An arginine in a loop of the target lies among aromatic and acidic side chains from the antibody's heavy chain. The target is a bacterial protein containing a quercetin 2,3-dioxygenase C-terminal cupin domain, and the binder is an antibody Fv. All structures and binding effects here are computed, so experiments might show something different.

Target sequence: MSNAVVINLREVREIDARVFLSGPLGRIRLPQFEPGQQETLIAEDQEHTLFIVRGNGTAVTGSTTVPLRAGVALTLPLGSSVTVEAGDEGLELFIASLTTPQTAGAAR

Starting design: VH: EVTLKESGPALVKPTQTLTLTCTFSGFSASSDDMQVGWIRQPPGKALEWLANIWYDNDKFYNPSLKNRLTISKDTSKNQVVLTMTNMDPVDTATYYCARALYNQLAVWGQGTMVTVSS VL: DIQMTQSPSSLSASVGDRVTITCLASEDIQIFLAWYQQKPGKAPKLLIYAADRLQSGVPSRFSGSGSGTDYTLTISSLQPEDFATYYCQQQYSLPQTFGGGTKVEIK

The two are predicted to dock like this:
């Protein structure tokens, strides 16, 4: 069988885990946002899990604003979104995107 | 349809700075999967990677050229710009920009030939 | 830096021949390898990614194989339009590096 795959996401930045794994895990990546950068993440056809590796910022989901620091995790079920803004330290975050049973055939 | 087009001068004198612009369509510079790279090819020679820029504005440079290269993006114009200082005749090449997906260079521009001579 | 050694540097073959091009990485790149085709005067075109995955729109006579440090591009039945130079590229570690290319000429 295949061996474990070991990569440095700070170098390759992202991979498609479906090349190596048979489960629902798809894209995994490690984006870095500059101070003041604002991005909106939308769970349109995949669900996302975010984990803050480093830095500071805020997340806005619906009417809720949440501070971001290392160790904070966010989950985005289908149909949800979050707007992330990096604070003065910037943000580095791990994002895993997963295919759900409802969208597995549609994602083709 | 994704397309990319390189623009810039065809002739540069030694020591001058080269500025190349990659204008693209079919994906946005603000997209959360945007990755654009620059590659060059001297006449009759192999491909050489120069730099990448990602949607999060992170930048990577070929270490052999790092002190000469600057890459940036202009989100409002769907453009990526490469600047290369202190040009030399050995830098004569066709310069390509390409859209990458998972680091594979999936779609390439047509390339622009840059000649460095007096 | 990971060096990519491509062989042969050139070859000549007849239409219908099976053609094999090899690419050797200086260290394990764990299938993070792509193959490109470049016709004269044109930009490269992605053929194979992740060592053996065929890019959409690429004819099935092209195939890739390999793992670790040794990778192979095969054209099962060479066609006249396959006259081109072929490059491998590793995407495992920065800087991303290309092989020196293999020029395929049709007899």
């Amino acid at each position: 069988m295949s061996n474990a795959v070991v990569i440095n996401l700070r170098e390759v930045r992202e991979i498609d885990a479906r090349v190596f794994l048979s489960g629902p895990l798809g894209r995994i990546r490690l984006p870095q946002f500059e101070p003041g950068q604002q991005e909106t993440l939308i769970a349109e056809d995949q669900e996302h899990t975010l984990f803050i590796v480093r830095g500071n910022g805020t997340a806005v989901t619906g009417s809720t604003t949440v501070p971001l620091r290392a160790g904070v995790a966010l989950t985005l079920p289908l149909g949800s979104s979050v707007t992330v803004e990096a604070g003065d330290e910037g943000l580095e975050l791990f994002i895993a995107s997963l295919t759900t049973p409802q969208t597995a055939g549609a994602a083709r | 349809e994704v397309t990319l087009k390189e623009s810039g001068p065809a002739l540069v004198k030694p020591t001058q700075t080269l500025t190349l612009t990659c204008t693209f369509s079919g994906f946005s510079a603000s997209s959360d999967d945007m990755q654009v790279g620059w590659i060059r090819q001297p006449p009759g020679k192999a491909l050489e990677w120069l730099a990448n820029i990602w949607y999060d504005n992170d930048k990577f440079y070929n270490p052999s050229l790092k002190n000469r290269l600057t890459i940036s993006k202009d989100t409002s114009k769907n453009q990526v710009v490469l600047t290369m200082t202190n040009m030399d005749p050995v830098d004569t090449a066709t310069y390509y920009c390409a859209r990458a997906l998972y680091n594979q260079l999936a779609v390439w521009g047509q390339g622009t030939m840059v000649t460095v001579s007096s | 830096d990971i060096q990519m050694t491509q062989s042969p540097s050139s070859l000549s073959a007849s239409v219908g021949d099976r053609v094999t091009i090899t690419c050797l990485a200086s260290e394990d790149i764990q299938i993070f390898l792509a193959w490109y085709q470049q016709k004269p005067g044109k930009a490269p075109k992605l053929l194979i990614y992740a060592a053996d995955r065929l890019q959409s729109g690429v004819p099935s006579r092209f195939s890739g194989s390999g793992s670790g440090t040794d990778y192979t591009l095969t054209i099962s039945s060479l066609q006249p339009e396959d006259f081109a130079t072929y490059y491998c590229q590793q995407q495992y570690s920065l800087p991303q590096t290309f092989g020196g290319g293999t020029k395929v000429e049709i007899k």

Numbering is sequential along each chain. Binder residues are marked heavy or light, and unmarked residues belong to the target. The arginine is R13, which meets heavy W54, D56, D58 and F60 in CDR-H2. Each mutant is compared with the reference, the best design so far, beginning with the starting design.

True or false: the heavy N57R mutant would outperform the reference in binding the target.

Prediction: False, it would fall far short. Heavy N57 has no steady target contact, yet with arginine there the complex cannot be modelled reliably. Lost side-chain contacts cannot explain this, though a positive charge between heavy D56 and D58 may offset their attraction to R13. The reference stands.

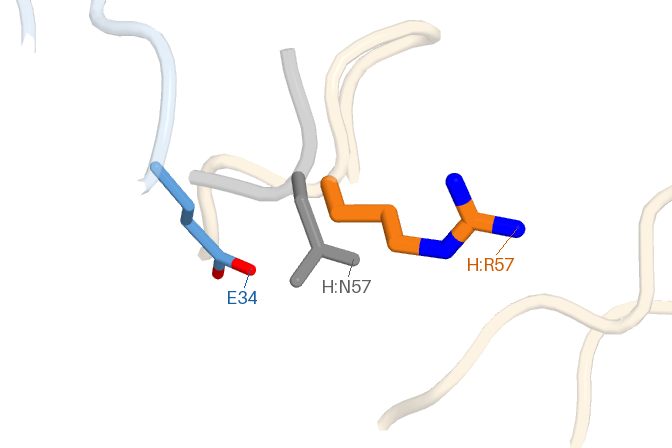
Heavy N57R is overlaid on the reference pose near E34, with the old side chain gray, the new one orange and the target blue. Throughout, dashed lines are the polar contacts of just the one model drawn; the description keeps to bonds found in a majority of the models.

How would binding shift if the binder took on heavy Y102F?

Prediction: It would probably not shift. Either ring at this CDR-H3 position rests against E14, I15, D16 and R27, suggesting that the hydroxyl adds little. The backbone hydrogen bond to E14 drops out, as does the bond from light S93 to E11, without apparent cost. Tyrosine stays.

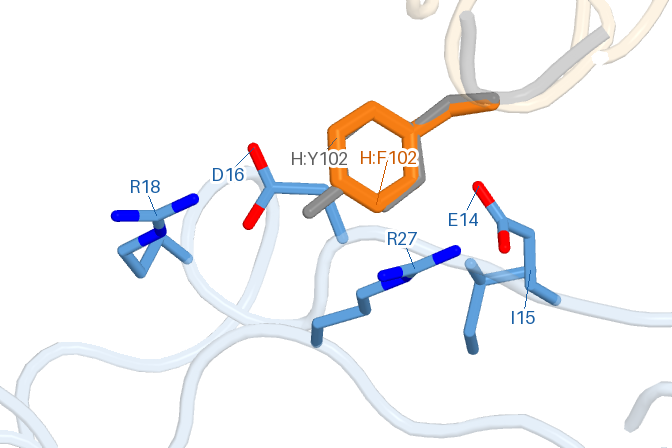
Heavy Y102F is shown with E14, I15, D16, R18 and R27.

What verdict would you give heavy D33Q?

Prediction: Neutral; binding is flat. The CDR-H1 aspartate only grazes R27, and so does glutamine. With no salt bridge to lose, the charge seems dispensable. The substitution is not kept.

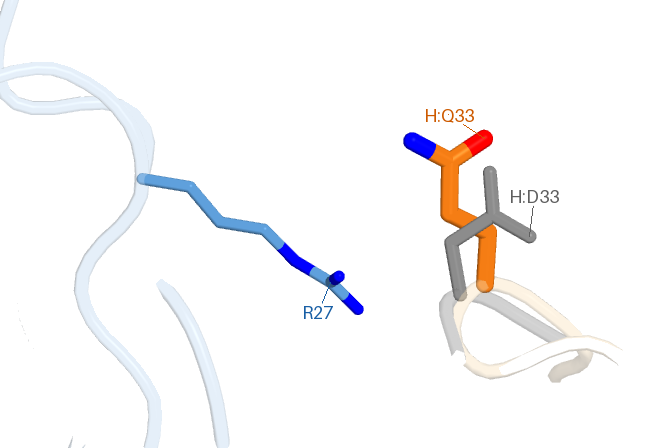
Heavy D33Q is shown beside R27.

Do heavy S30D, W54L and D58E together help or hurt?

Prediction: They hurt binding badly. In the reference, heavy S30 makes no lasting contact, heavy W54 lies against R13 and E14, and heavy D58 forms a salt bridge with R13. The mutant has no dependable bound structure. Removing the ring and lengthening the acid may spoil the fit around R13, but no single substitution can be blamed. All three are dropped.

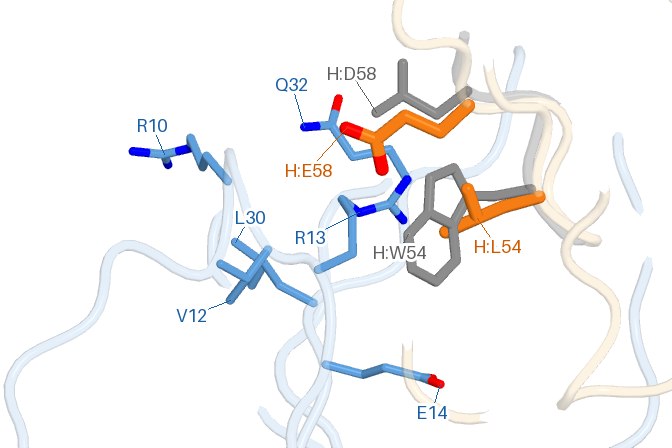
Heavy D58E and W54L are overlaid on the reference pose near R13, E14 and Q32.

Compared with the reference, does the mutant with heavy N57K, heavy N103R and light S93Y bind better?

Prediction: No, binding declines sharply. Heavy N57 has no regular partner, but heavy N103 hydrogen-bonds to the V12 backbone and light S93 to E11. Larger side chains may not fit these close polar contacts, and two positive charges arrive in a binder that faces R13. This remains inference, since the mutant cannot be placed with confidence. The reference is unchanged.

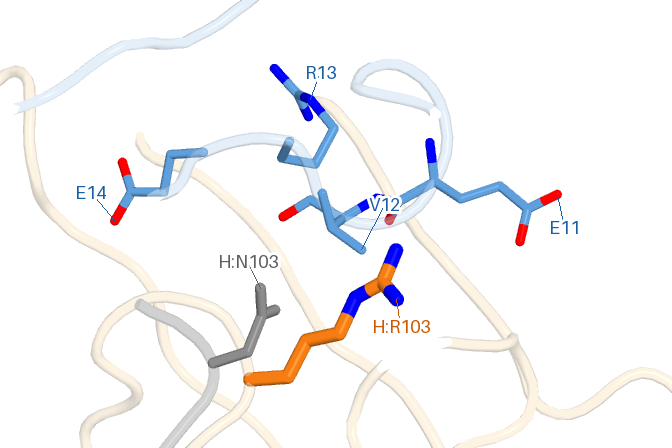
Heavy N103R is overlaid on the reference pose near E11, V12, R13 and E14.

Is the effect of heavy W54F on affinity positive, negative, or null?

Prediction: Positive. Phenylalanine keeps tryptophan's contacts with R13 and E14. Nearby, heavy D58 gains packing against P31 and Q32 and a hydrogen bond to the Q32 backbone, although light S93 loses its bond to E11. The smaller ring may let CDR-H2 settle closer while still offering arginine a flat face. This mutant becomes the reference.

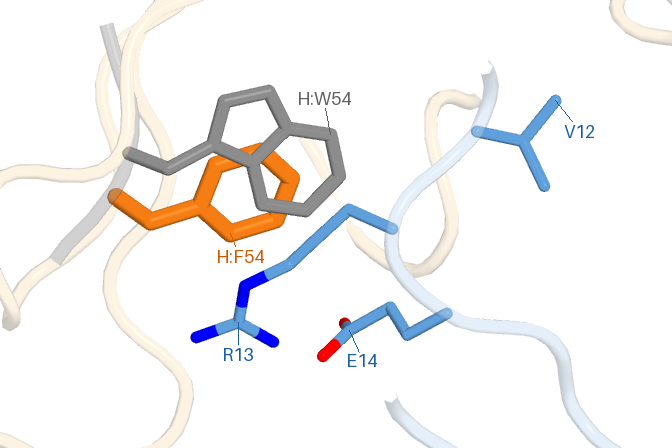
Heavy W54F is shown with V12, R13 and E14.

True or false: adding heavy F60L would give tighter binding than the reference.

Prediction: True, it would bind better. Phenylalanine lies against E11 and R13, whereas leucine meets V12 and R13, plausibly a better match for a nonpolar side chain. In CDR-H1, heavy S31 and D32 gain hydrogen bonds to E44. Meanwhile heavy Y55 loses its bond to R29 and heavy D56 its salt bridge with R13, so the benefit may reflect a wider rearrangement. Leucine is carried forward.

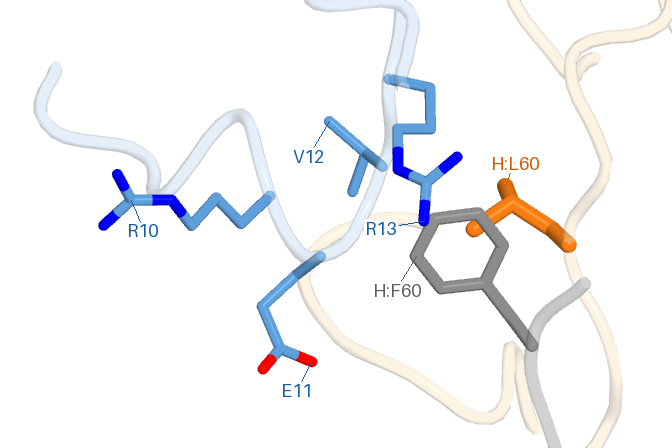
Heavy F60L is shown with R10, E11, V12 and R13.

How would binding shift with heavy Q35H, light L94N and light Q96F?

Prediction: It would probably strengthen. Heavy H35 hydrogen-bonds to E14, which glutamine only brushes. In CDR-L3, light F96 gives V12 a hydrophobic partner where glutamine makes no steady contact, and light N94 keeps leucine's backbone bond to E11. Light S93 also regains E11 and heavy R99 meets R108, while heavy D32 lets go of I42 and E44. The credit cannot be divided, and all three substitutions enter the reference.

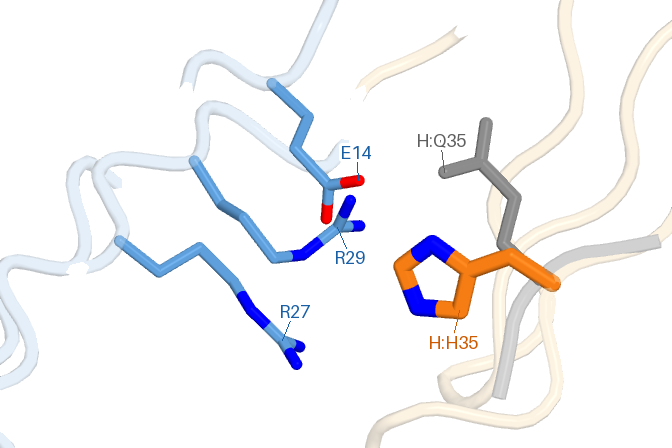
Heavy Q35H is shown with E14, R27 and R29.

What verdict would you give light Q55L, S93F and F96N together?

Prediction: Unfavourable; binding goes down steeply. Light F93 has no hydroxyl to bond with E11, and light N96 scarcely reaches V12, where the ring packs in the reference. Light L55 loses a marginal contact with R108. Reversing the polar and nonpolar roles in CDR-L3 probably mismatches both partners, though the effects are not isolated. None is kept.

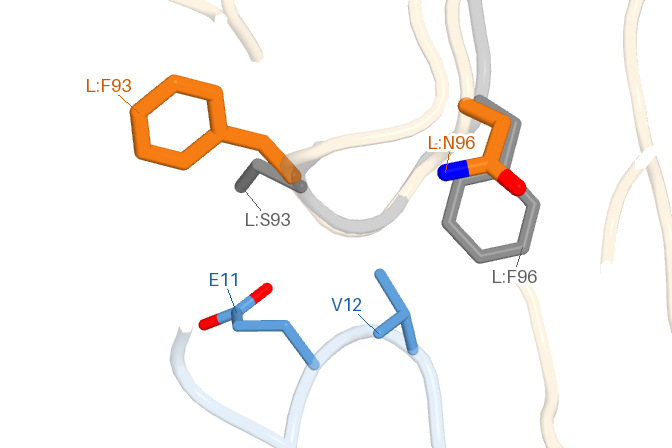
Light S93F and F96N are shown with E11 and V12.

Does combining heavy D56V, heavy D58Q and light Q30I help or hurt?

Prediction: It hurts binding greatly. In the current reference, heavy D56 forms a salt bridge with R29, and heavy D58 with both R13 and R29. Valine instead packs against P31, F33 and E39, while glutamine touches R13 and keeps the bond to the Q32 backbone. Light I30 trades a hydrogen bond to the V6 backbone for contact with V5. The new packing apparently cannot replace the lost charge pairs and hydrogen bonds, and the reference stands.

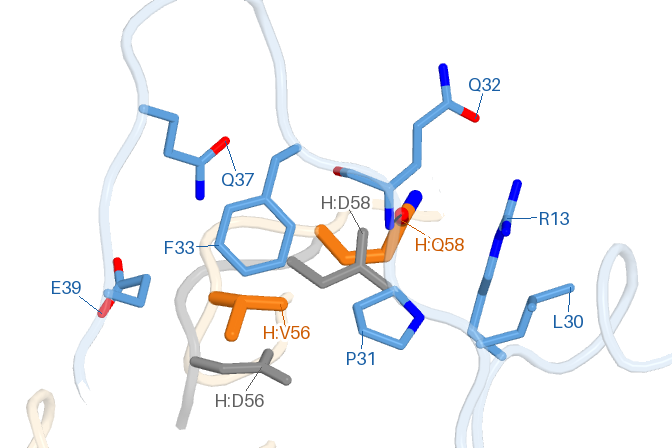
Heavy D56V and D58Q are shown with R13, P31, Q32, F33 and E39.

Against the reference, is binding improved by heavy D56R, heavy D58Y and light Y49D?

Prediction: No, binding declines by a wide margin. The same two aspartates go, along with a framework tyrosine that rests against R108. No trustworthy pose emerges, so the new contacts are unknown. Removing both acids and adding a positive charge plausibly turns attraction to R13 and R29 into repulsion, though the light substitution may contribute. The mutant is set aside.

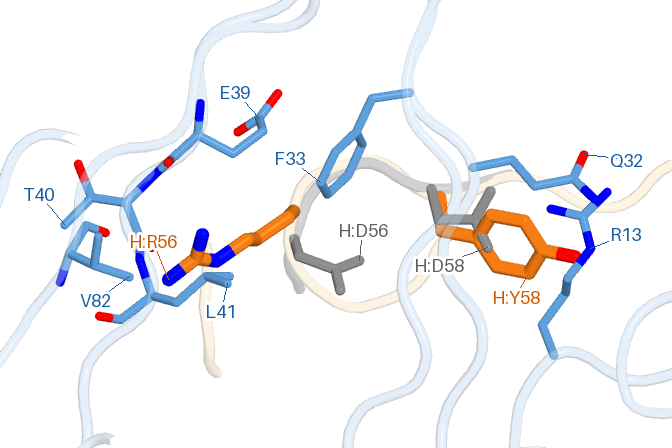
Heavy D58Y and D56R are overlaid on the reference pose near R13, Q32, F33 and E39.

In the current reference, is the effect of heavy Y102F on affinity positive, negative, or null?

Prediction: Null. Tyrosine now hydrogen-bonds to R18, which phenylalanine cannot do. The backbone bond to E14 survives, as does packing against E14, I15, D16, R27 and R108. Again the hydroxyl looks optional, and the reference keeps tyrosine.

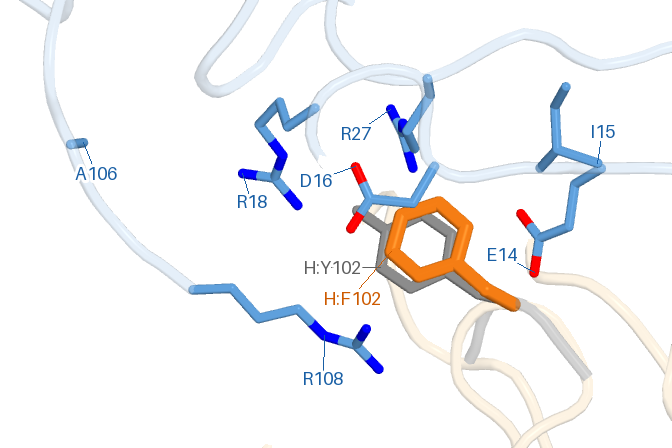
Heavy Y102F is shown with E14, I15, D16, R18, R27 and R108.

True or false: the mutant with heavy F54L, heavy L101V and light F32G would bind better than the reference.

Prediction: False, it would bind far worse. Heavy L54 makes only glancing contacts in place of the ring's packing on R13, E14 and R29, and heavy V101 no longer reaches A106. Glycine abandons the hydrophobic patch of V5, I7, I15 and F20 that light F32 covers. Lost packing is the likely cause, with each site's share unknown. All three are discarded.

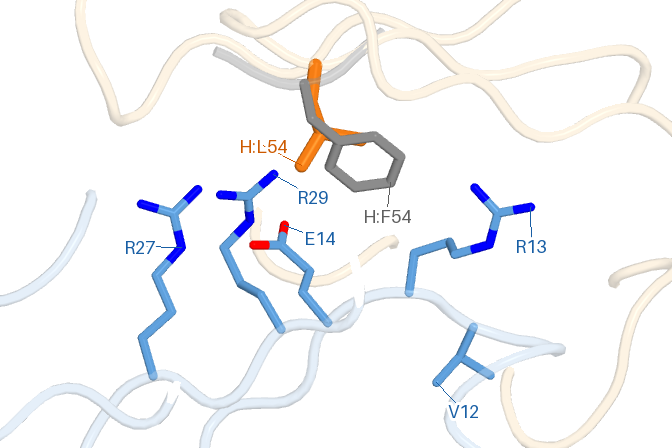
Heavy F54L is shown with R13, E14, R27 and R29.

How would binding shift if the binder took on light S93T?

Prediction: It would probably stay level. Threonine retains a hydroxyl and the hydrogen bond to E11, and adds packing against the same residue. Either small alcohol seems to suit this spot. Serine remains.

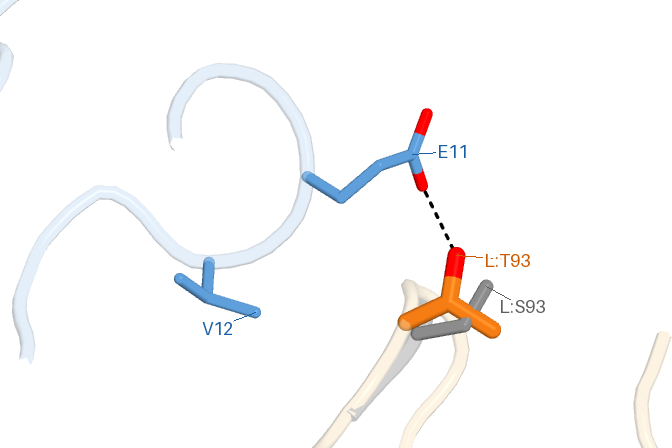
Light S93T is shown with E11 and V12.

What verdict would you give heavy D33W?

Prediction: Neutral; binding is about the same. Aspartate only skims R27 and A106, while tryptophan lies against R27, D45, Q46 and A107 and hydrogen-bonds to D45. Heavy R99 loses its packing on R108, but the contacts do not explain why the additions bring no benefit. The substitution is not adopted.

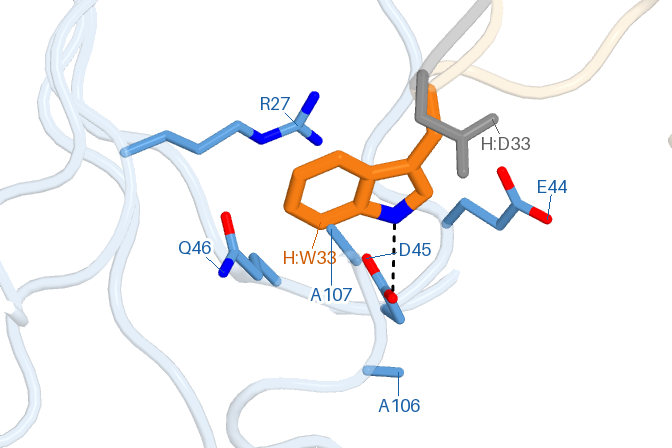
Heavy D33W is shown with R27, D45, Q46 and A107.

The best design overall carries heavy Q35H, W54F and F60L with light L94N and Q96F. It is predicted to bind far better than the starting design, with a confidently modelled interface.

Final design: VH: EVTLKESGPALVKPTQTLTLTCTFSGFSASSDDMHVGWIRQPPGKALEWLANIFYDNDKLYNPSLKNRLTISKDTSKNQVVLTMTNMDPVDTATYYCARALYNQLAVWGQGTMVTVSS VL: DIQMTQSPSSLSASVGDRVTITCLASEDIQIFLAWYQQKPGKAPKLLIYAADRLQSGVPSRFSGSGSGTDYTLTISSLQPEDFATYYCQQQYSNPFTFGGGTKVEIK

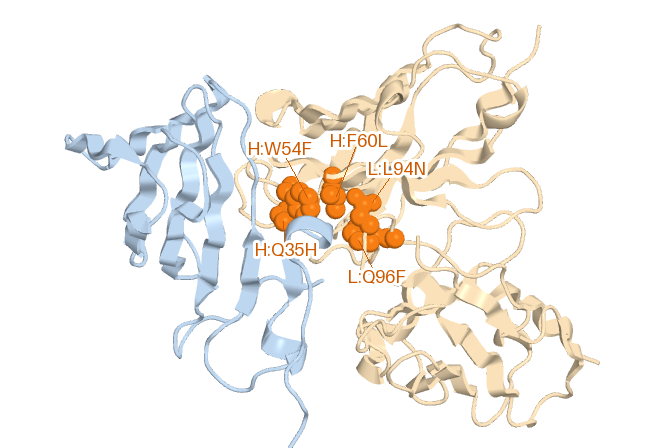
The final complex is shown with the target pale blue, the binder pale orange and the side chains that differ from the start as orange spheres.

What does this target want from a binder?

The predictions favour an acidic CDR-H2 facing R13 and R29, with aspartates at heavy 56 and 58. They prefer phenylalanine at heavy 54 and leucine at heavy 60, the only gains traced to single substitutions. Histidine at heavy 35 for E14 and phenylalanine at light 96 for V12 are favoured as a group with asparagine at light 94. The modelled interface also rests on tyrosine or phenylalanine at heavy 102 along E14 to D16, an aromatic ring at light 32 over the hydrophobic patch, and serine or threonine at light 93 beside E11.

The predictions argue against arginine at heavy 57. On the evidence of combined substitutions only, they also discourage other added positive charges in CDR-H2, replacing its two contacting aspartates, leucine at heavy 54, bulky rings at light 93, and removing the rings at light 32 and 96. Heavy 33 accepts very different side chains, but extra contact there brings no predicted gain.